Side-chain swaps in a minibinder against a Sulfurimonas acetyltransferase

The site on this Sulfurimonas acetyltransferase posed a problem of mixed chemistry. It set the edge of a β-strand, with backbone groups available for hydrogen bonding, beside a helix bearing both hydrophobic and charged side chains. A binder had to accommodate all of these on one surface, and the starting design was a minibinder of 79 residues. All structures and effects on binding described here were computed, and are presumably reasonable estimates, but none was measured.

Target sequence: MYTKNMALNYIKMVQESSAHKVFAVCDIKTDFHIGNVSLQNISPKNRSAELAIVIGERNFIGKGIGKEAGKLLIEYGFKKLNLHRIYCGTSQYNIAMQKLALNLKMKQEGIGIDAMMKNNKFIDIYRYAIINKDTMSENNI

Starting binder sequence: MTLEELAEALKAARDRLRPANNPEARARRARVLAEILKSLDPEADIFYIREGNEQLFQFGGFVIFIDADGSISVWRRRQ

Predicted starting complex, target first:
Amino acid sequence: MYTKNMALNYIKMVQESSAHKVFAVCDIKTDFHIGNVSLQNISPKNRSAELAIVIGERNFIGKGIGKEAGKLLIEYGFKKLNLHRIYCGTSQYNIAMQKLALNLKMKQEGIGIDAMMKNNKFIDIYRYAIINKDTMSENNI
Amino acid sequence: MTLEELAEALKAARDRLRPANNPEARARRARVLAEILKSLDPEADIFYIREGNEQLFQFGGFVIFIDADGSISVWRRRQ
């Protein structure tokens, strides 16, 4: 009872099981769209996901909106998706995102040497992660 | 304000936070919730993100999650 189309649909469904959730960051009064925060590469098996934050308006970056949106999404990932680990990476030159990761209580866990090509140059990616304190007891830590 | 007091206030208001299955209904639900939260603590910061039919709010030291069917979860925000 297995067809080529059923096998292809299953493979597509498995690939989509690492899908993402993208939240709009909005002004509550006007519903104005300020930016997005997302969990990407969600892995139920590893209970992990990658955090991404994009604030569309530059004048909003320095006002803590990314920090508050990131905090809120981390809460969602830990509480609603039962995640254990949330990680991110950013360019060695993206000081704002590096500071944001630390403000979200993430720890730097490494550097991806020449991990991204940008403007015809290879650049390093700084990598950060946060572990869910509520699930650390599962490893007796 | 205690987590229990917040939960009781939200339970009392649940009919006003009815299911939201279109953009206008979701915007109304967010405004109603903001109204309720401001009445509880006018000085508290309220912050809001949404995805599809899910809405997530920061209210002071609390997180409030509302699903499309109007079910509500609340918990203390990690420091």

Each mutant was made from, and compared with, the best design up to that point, called the reference. The starting design was the first reference.

Mutant 1, Arg50Pro, was predicted to impair binding severely. Arg50, on the binder's first strand, had formed a backbone hydrogen bond with target Ala24, rested against target Ala24 and Cys26, and made a salt bridge with target Asp31. The mutant could not be placed on the target with confidence. Proline lacks both an amide hydrogen and a charge, so it probably disrupted the strand pairing as well as removing the salt bridge.

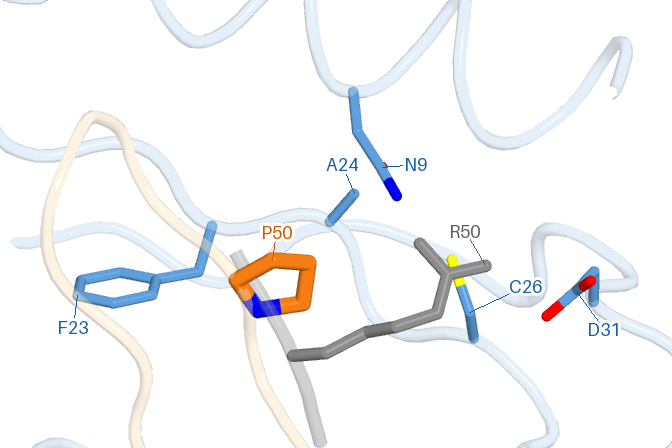
Arg50Pro is shown near target Phe23, Ala24, Cys26 and Asp31, with the old side chain in gray, the new one in orange and the target's residues in blue. These views use one predicted model apiece and draw its polar contacts as dashes; some don't hold up in repeat predictions, and the text doesn't count them.

Mutant 2, combining Tyr48Phe and Glu51Val, was expected to be a weaker binder. On the same binder strand, Tyr48 had paired its backbone with target Cys26 and leaned on target Ile28, while Glu51 had formed a salt bridge with target Lys21 and touched target Val22 and Phe23. The swaps removed a hydroxyl and a charge, but no reliable complex emerged, and their effects could not be separated.

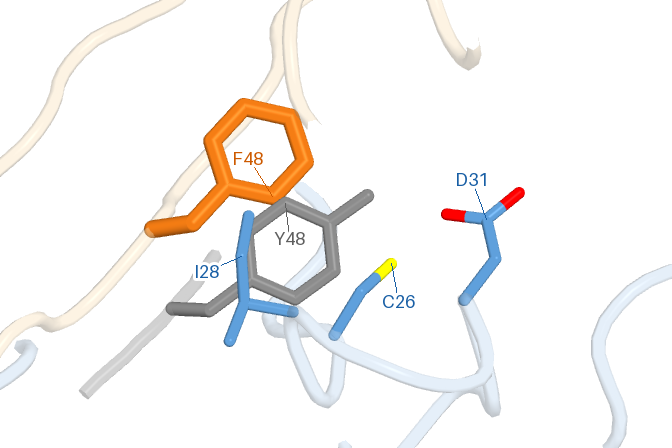
Tyr48Phe is shown with target Cys26, Ile28 and Asp31.

In mutant 3, Val63Met was predicted to be deleterious. Val63, on the binder's third strand, had sat against Leu72 and Glu75 of the target helix. The mutant's placement was again uncertain. A short, β-branched side chain suits a strand, and the longer methionine may have fitted poorly in the space against the helix.

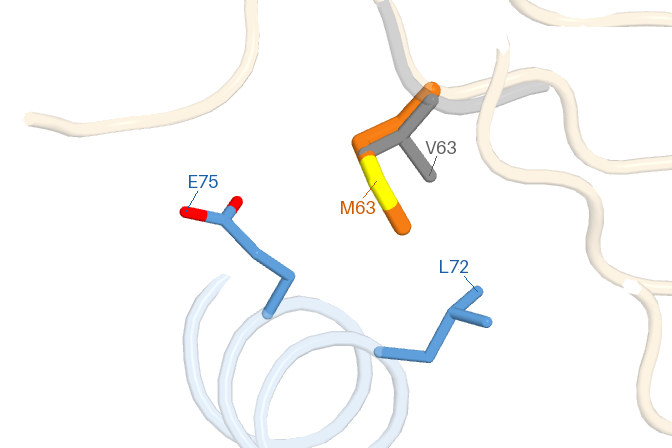
Val63Met is shown with target Leu72 and Glu75.

Mutant 4, Ile46Leu, was predicted to improve binding. Ile46, on the binder's first strand, had only grazed target Ile28, whereas Leu46 formed a backbone hydrogen bond with it. Binder Ile49 also gained contact with target Ala69. Moving the side-chain branch away from the backbone may have let the strand settle closer to the target. This mutant became the reference.

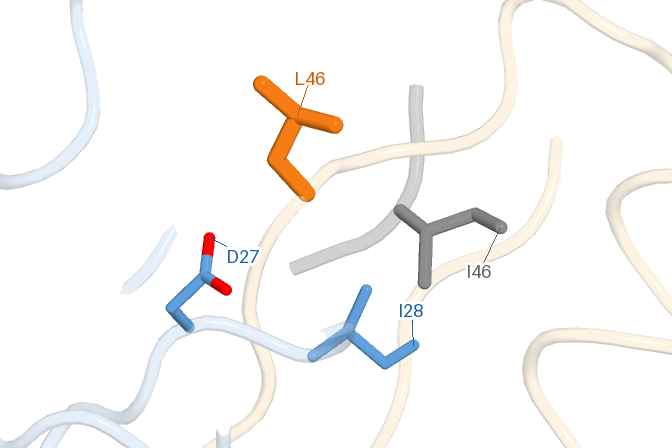
Ile46Leu is shown with target Asp27 and Ile28, with the old binder laid onto the new pose.

In mutant 5, Phe65Lys and Arg77Lys together were predicted to be neutral. On the binder's third strand, Phe65 had contacted target Tyr76 and Lys80, and lysine kept only the latter. In the binder's terminal loop, Lys77 still touched target Glu75, but lost the arginine's salt bridge with target Glu68 and its proximity to the like-charged target Lys71. Binder Glu54 lost its bonds to target Lys21 and Tyr76. Relief of repulsion may have offset some of these losses, and the reference was retained.

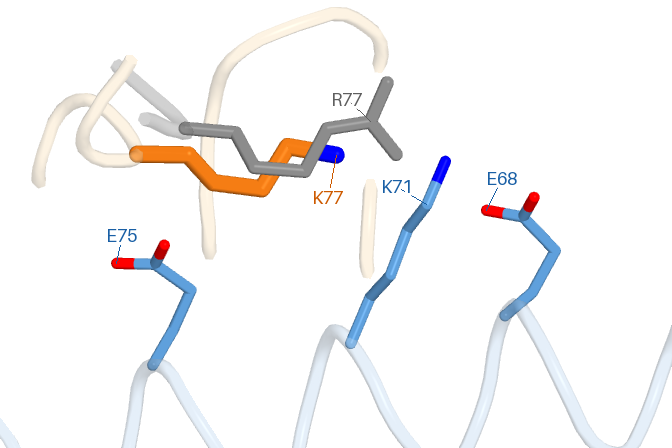
Arg77Lys is shown with target Glu68, Lys71 and Glu75.

Phe65Pro, mutant 6, was expected to weaken binding. Proline made no lasting contact with the target, and binder Leu56 parted from target Phe23 and Leu72. New salt bridges from binder Glu54 and Asp67 to target Lys80 evidently did not compensate. Because lysine had been tolerated here, distortion of the strand was a likelier cause than loss of the aromatic ring.

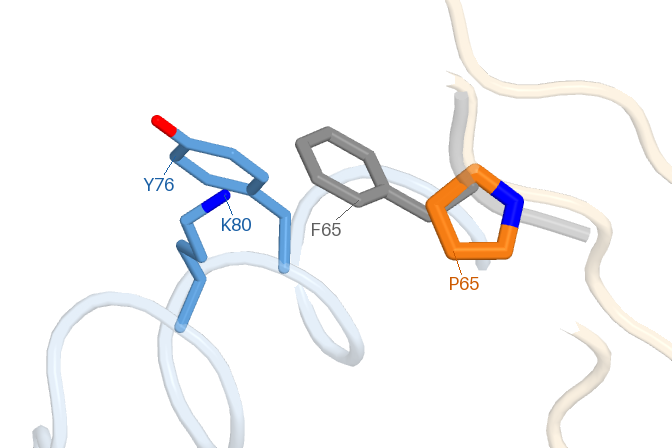
Phe65Pro is shown with target Tyr76 and Lys80.

Mutant 7, Phe65Leu, left predicted binding essentially unchanged. Leucine lost the contact with target Tyr76 and only brushed target Lys80, which gained a salt bridge with binder Asp67. Binder Ile49 and Leu56 lost contact with target Ala69 and Phe23, respectively. The result supported the view that position 65 depended more on backbone geometry than on a particular side chain. Phe65 stayed in the reference.

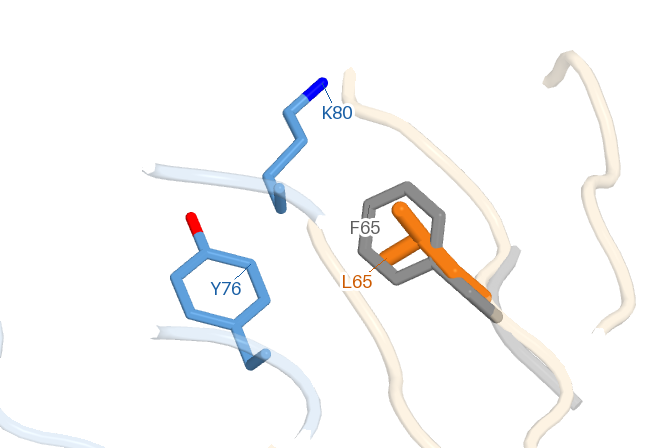
Phe65Leu is shown with target Tyr76 and Lys80.

Mutant 8, Ile49Met, was expected to be a stronger binder. From the binder's first strand, both side chains reached into a hydrophobic patch formed by target Phe23, Val25, Val37, Ala69, Leu72 and Leu73. Elsewhere, binder Ser73 gained a hydrogen bond to target Lys80, and binder Leu56 lost contact with target Phe23. The unchanged partners of residue 49 did not explain the gain, although flexible methionine may have filled the space better. The swap was carried forward.

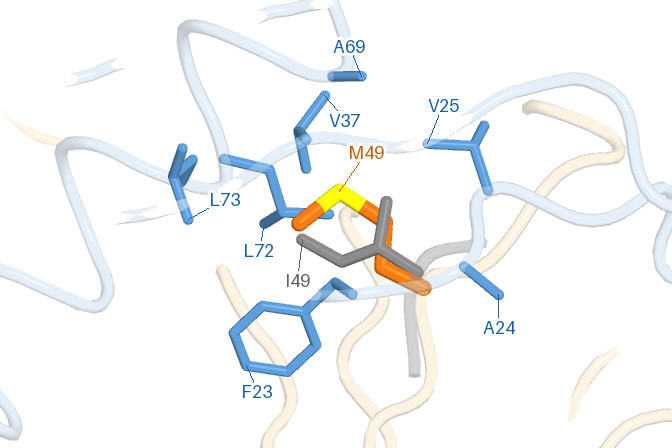
Ile49Met is shown with target Phe23, Val25, Val37, Ala69, Leu72 and Leu73.

Mutant 9 paired Val63Ile with Arg78His and was predicted to impair binding. Ile63 touched target Leu72 and Glu75 as valine had. In the binder's terminal loop, His78 kept the backbone hydrogen bond to target Glu75, but a hydrogen bond replaced the salt bridge with target Asp134. Binder Ser73 also lost its bond to target Lys80. Either added bulk at position 63 or lost charge at position 78 could have been responsible.

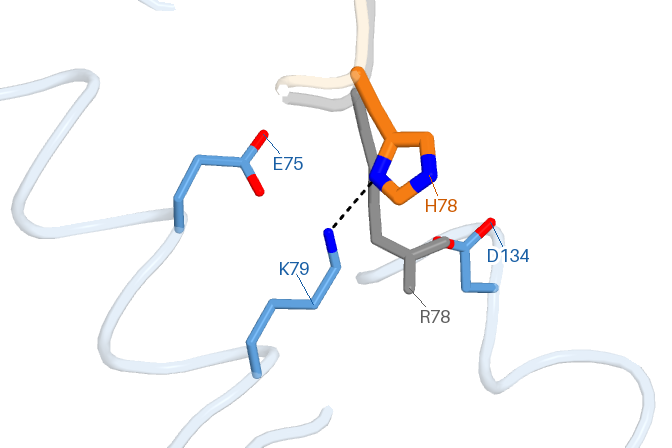
Arg78His is shown with target Glu75, Lys79 and Asp134.

Phe57Ser, mutant 10, was predicted to be neutral. Phe57, on the binder's second strand, had lain against target Ile28, while serine made only a glancing contact with target Leu72. Binder Leu33 now met target Ile28, perhaps standing in for the ring, and binder Trp75 and Arg78 closed on target Glu75. The swap was not retained.

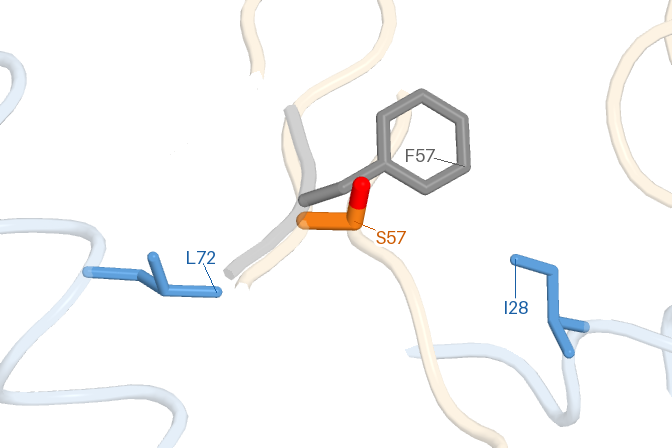
Phe57Ser is shown with target Ile28 and Leu72.

In mutant 11, Arg14Lys and Glu51Arg were jointly predicted to be beneficial. Position 14, in the binder's first helix, had no persistent target contact before or after. Arg51 still lay against target Lys21, Val22 and Phe23, but put a positive charge beside Lys21 where glutamate had formed a salt bridge, a change that would ordinarily be unfavorable. Binder Leu56 regained target Phe23, binder Trp75 and Arg78 settled against target Glu75, and binder Asp45 moved away from the like-charged target Glu68. Against this, binder Leu46 lost its backbone bond to target Ile28, and binder Phe47 left target Leu72. These shifts may have been favorable on balance, but neither swap could be credited alone. Both entered the reference.

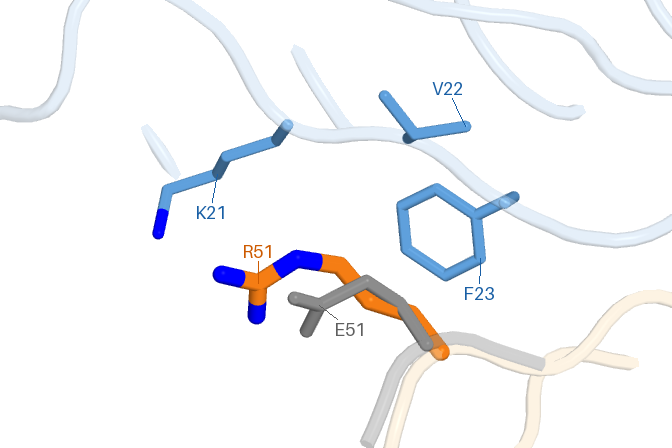
Glu51Arg is shown with target Lys21, Val22 and Phe23.

Mutant 12, with Arg31Ile and Leu56Asn, was expected to be a much weaker binder. Arg31, in the binder's second helix, had rested on target Lys29, whereas isoleucine scarcely reached target Ile28 and Lys29. Leu56, on the binder's second strand, had covered target Phe23, Leu72 and Tyr76, and asparagine kept only Tyr76. Binder Met49 also lost target Val37 and Ala69. A polar amide beside the hydrophobic patch was a plausible cause, although the swaps were not tested separately.

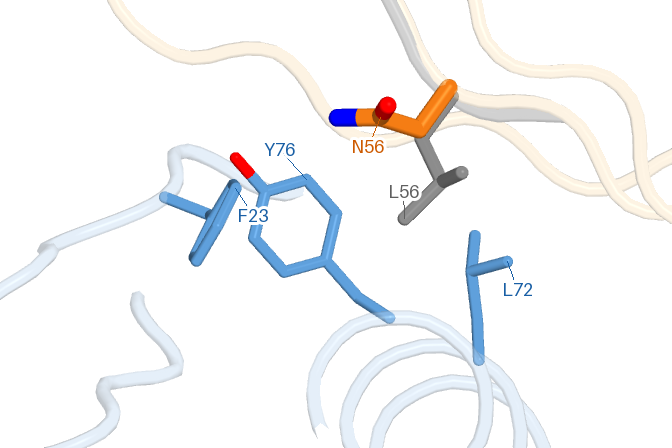
Leu56Asn is shown with target Phe23, Leu72 and Tyr76.

Arg50Leu, mutant 13, was predicted to be deleterious. Leucine preserved the backbone hydrogen bond with target Ala24, but lost the side-chain contacts with target Ala24 and Cys26 and the salt bridge with target Asp31. Binder Arg31 and Tyr48 bonded to that aspartate instead, without restoring predicted binding. Together with the larger penalty for proline, this suggested that both the backbone and the side chain of Arg50 contributed.

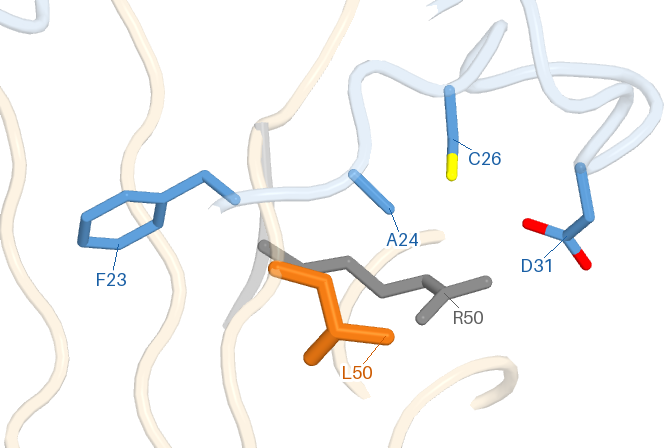
Arg50Leu is shown with target Phe23, Ala24, Cys26 and Asp31.

Mutant 14, Ala27Ile, had no appreciable effect on predicted binding. In the binder's second helix, isoleucine made firm contact with target Asp31, which alanine had hardly reached. Binder Arg26 gained a salt bridge with the same aspartate, and binder Arg31 a hydrogen bond to the backbone of target Lys29. Extra contacts at this polar edge were apparently worth little, and the reference stood.

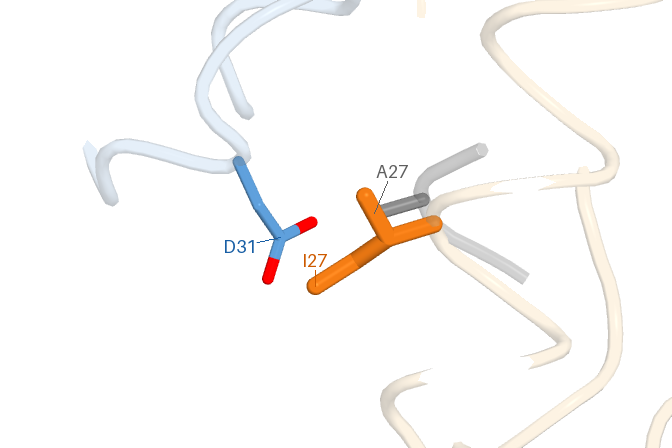
Ala27Ile is shown with target Asp31.

Mutant 15, carrying Gln58Arg and Arg78Met, was expected to bind about as well as the reference. On the binder's second strand, Arg58 turned a hydrogen bond with target Glu68 into a salt bridge and still touched target Leu72. Met78 kept the backbone bond to target Glu75 and the contacts with target Glu75 and Phe78, but gave up the bonds to target Asn132 and Asp134. One salt bridge may have compensated for the other. Neither swap was kept.

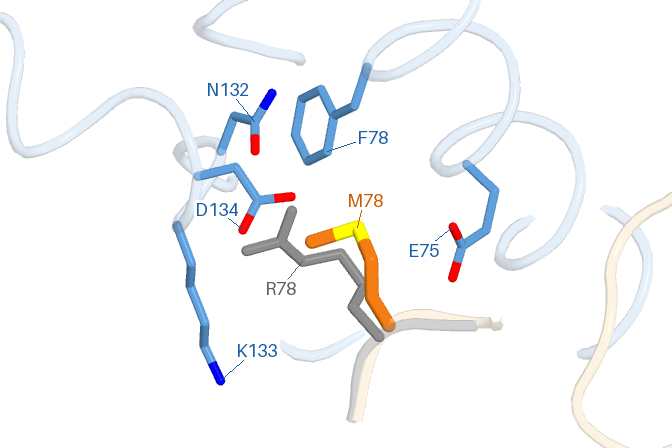
Arg78Met is shown with target Glu75, Phe78, Asn132 and Asp134.

In mutant 16, Val63Phe was predicted to impair binding. The ring met target Leu72 and Glu75 as valine had, but binder Gln58 lost contact with target Leu72, and binder Ser73 and Trp75 lost their hydrogen bonds to target Lys80 and Glu75, respectively. New contacts from binder Glu54 to target Tyr76 did not make up the difference. Every mutant with a larger residue at position 63 had fared worse, consistent with a tight space against the helix.

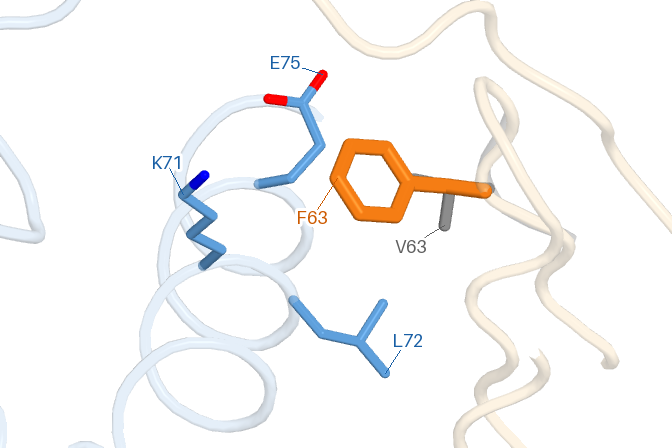
Val63Phe is shown with target Lys71, Leu72 and Glu75.

Mutant 17, Phe47Leu with Ser71Arg, was predicted to improve binding. On the binder's first strand, Phe47 had contacted target Val25, Ile65, Glu68 and Ala69. Leucine kept Glu68 and Ala69, relinquished Val25 and Ile65, and added target Leu72. Position 71, on the binder's fourth strand, had no stable target contact as either residue. The smaller leucine may have fitted the helix better, but an indirect effect of Arg71 could not be excluded. Both swaps were retained.

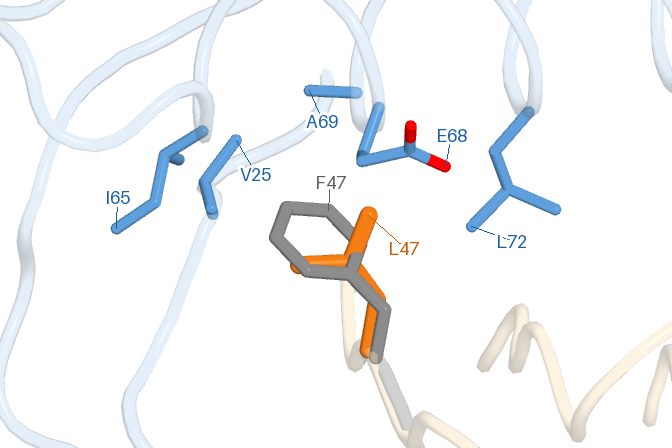
Phe47Leu is shown with target Val25, Ile65, Glu68, Ala69 and Leu72.

This mutant was the best design overall. It carried Arg14Lys, Ile46Leu, Phe47Leu, Ile49Met, Glu51Arg and Ser71Arg, and was expected to be a much stronger binder than the starting design, with a confidently modelled interface. In that model the target's C-terminal tail also took part. Binder Ile72 and Val74 formed backbone hydrogen bonds with target Ile141 and Asn139, respectively, and the binder's first helix lay against the same target residues. These contacts could not be traced to any one swap.

Final binder sequence: MTLEELAEALKAAKDRLRPANNPEARARRARVLAEILKSLDPEADLLYMRRGNEQLFQFGGFVIFIDADGRISVWRRRQ

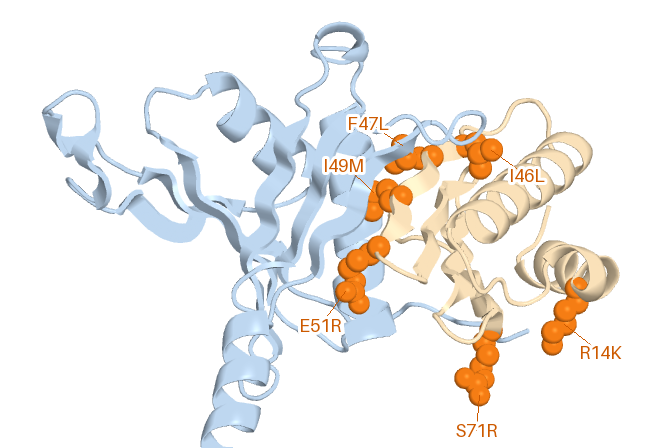
The whole final complex is shown with the target in pale blue, the binder in pale orange and the side chains that differ from the start as orange spheres.

Overall, the predictions favored a binder strand that paired through positions 48 and 50 with target Cys26 and Ala24, with arginine at position 50 to reach target Asp31. They favored a hydrophobic center, with methionine at binder position 49 in the patch between the target's strand and helix, leucine at 46 beside target Ile28, and a small valine at 63 against target Leu72. Leucine at binder positions 47 and 56 was also preferred, on the evidence of paired swaps only. Binder positions 27, 57 and 65 tolerated some change, and the salt bridge to target Lys21 appeared dispensable. The changes to avoid, according to the predictions, were proline in the contacting strands, added bulk at position 63, loss of the arginine at position 50 and, probably, a polar side chain at position 56.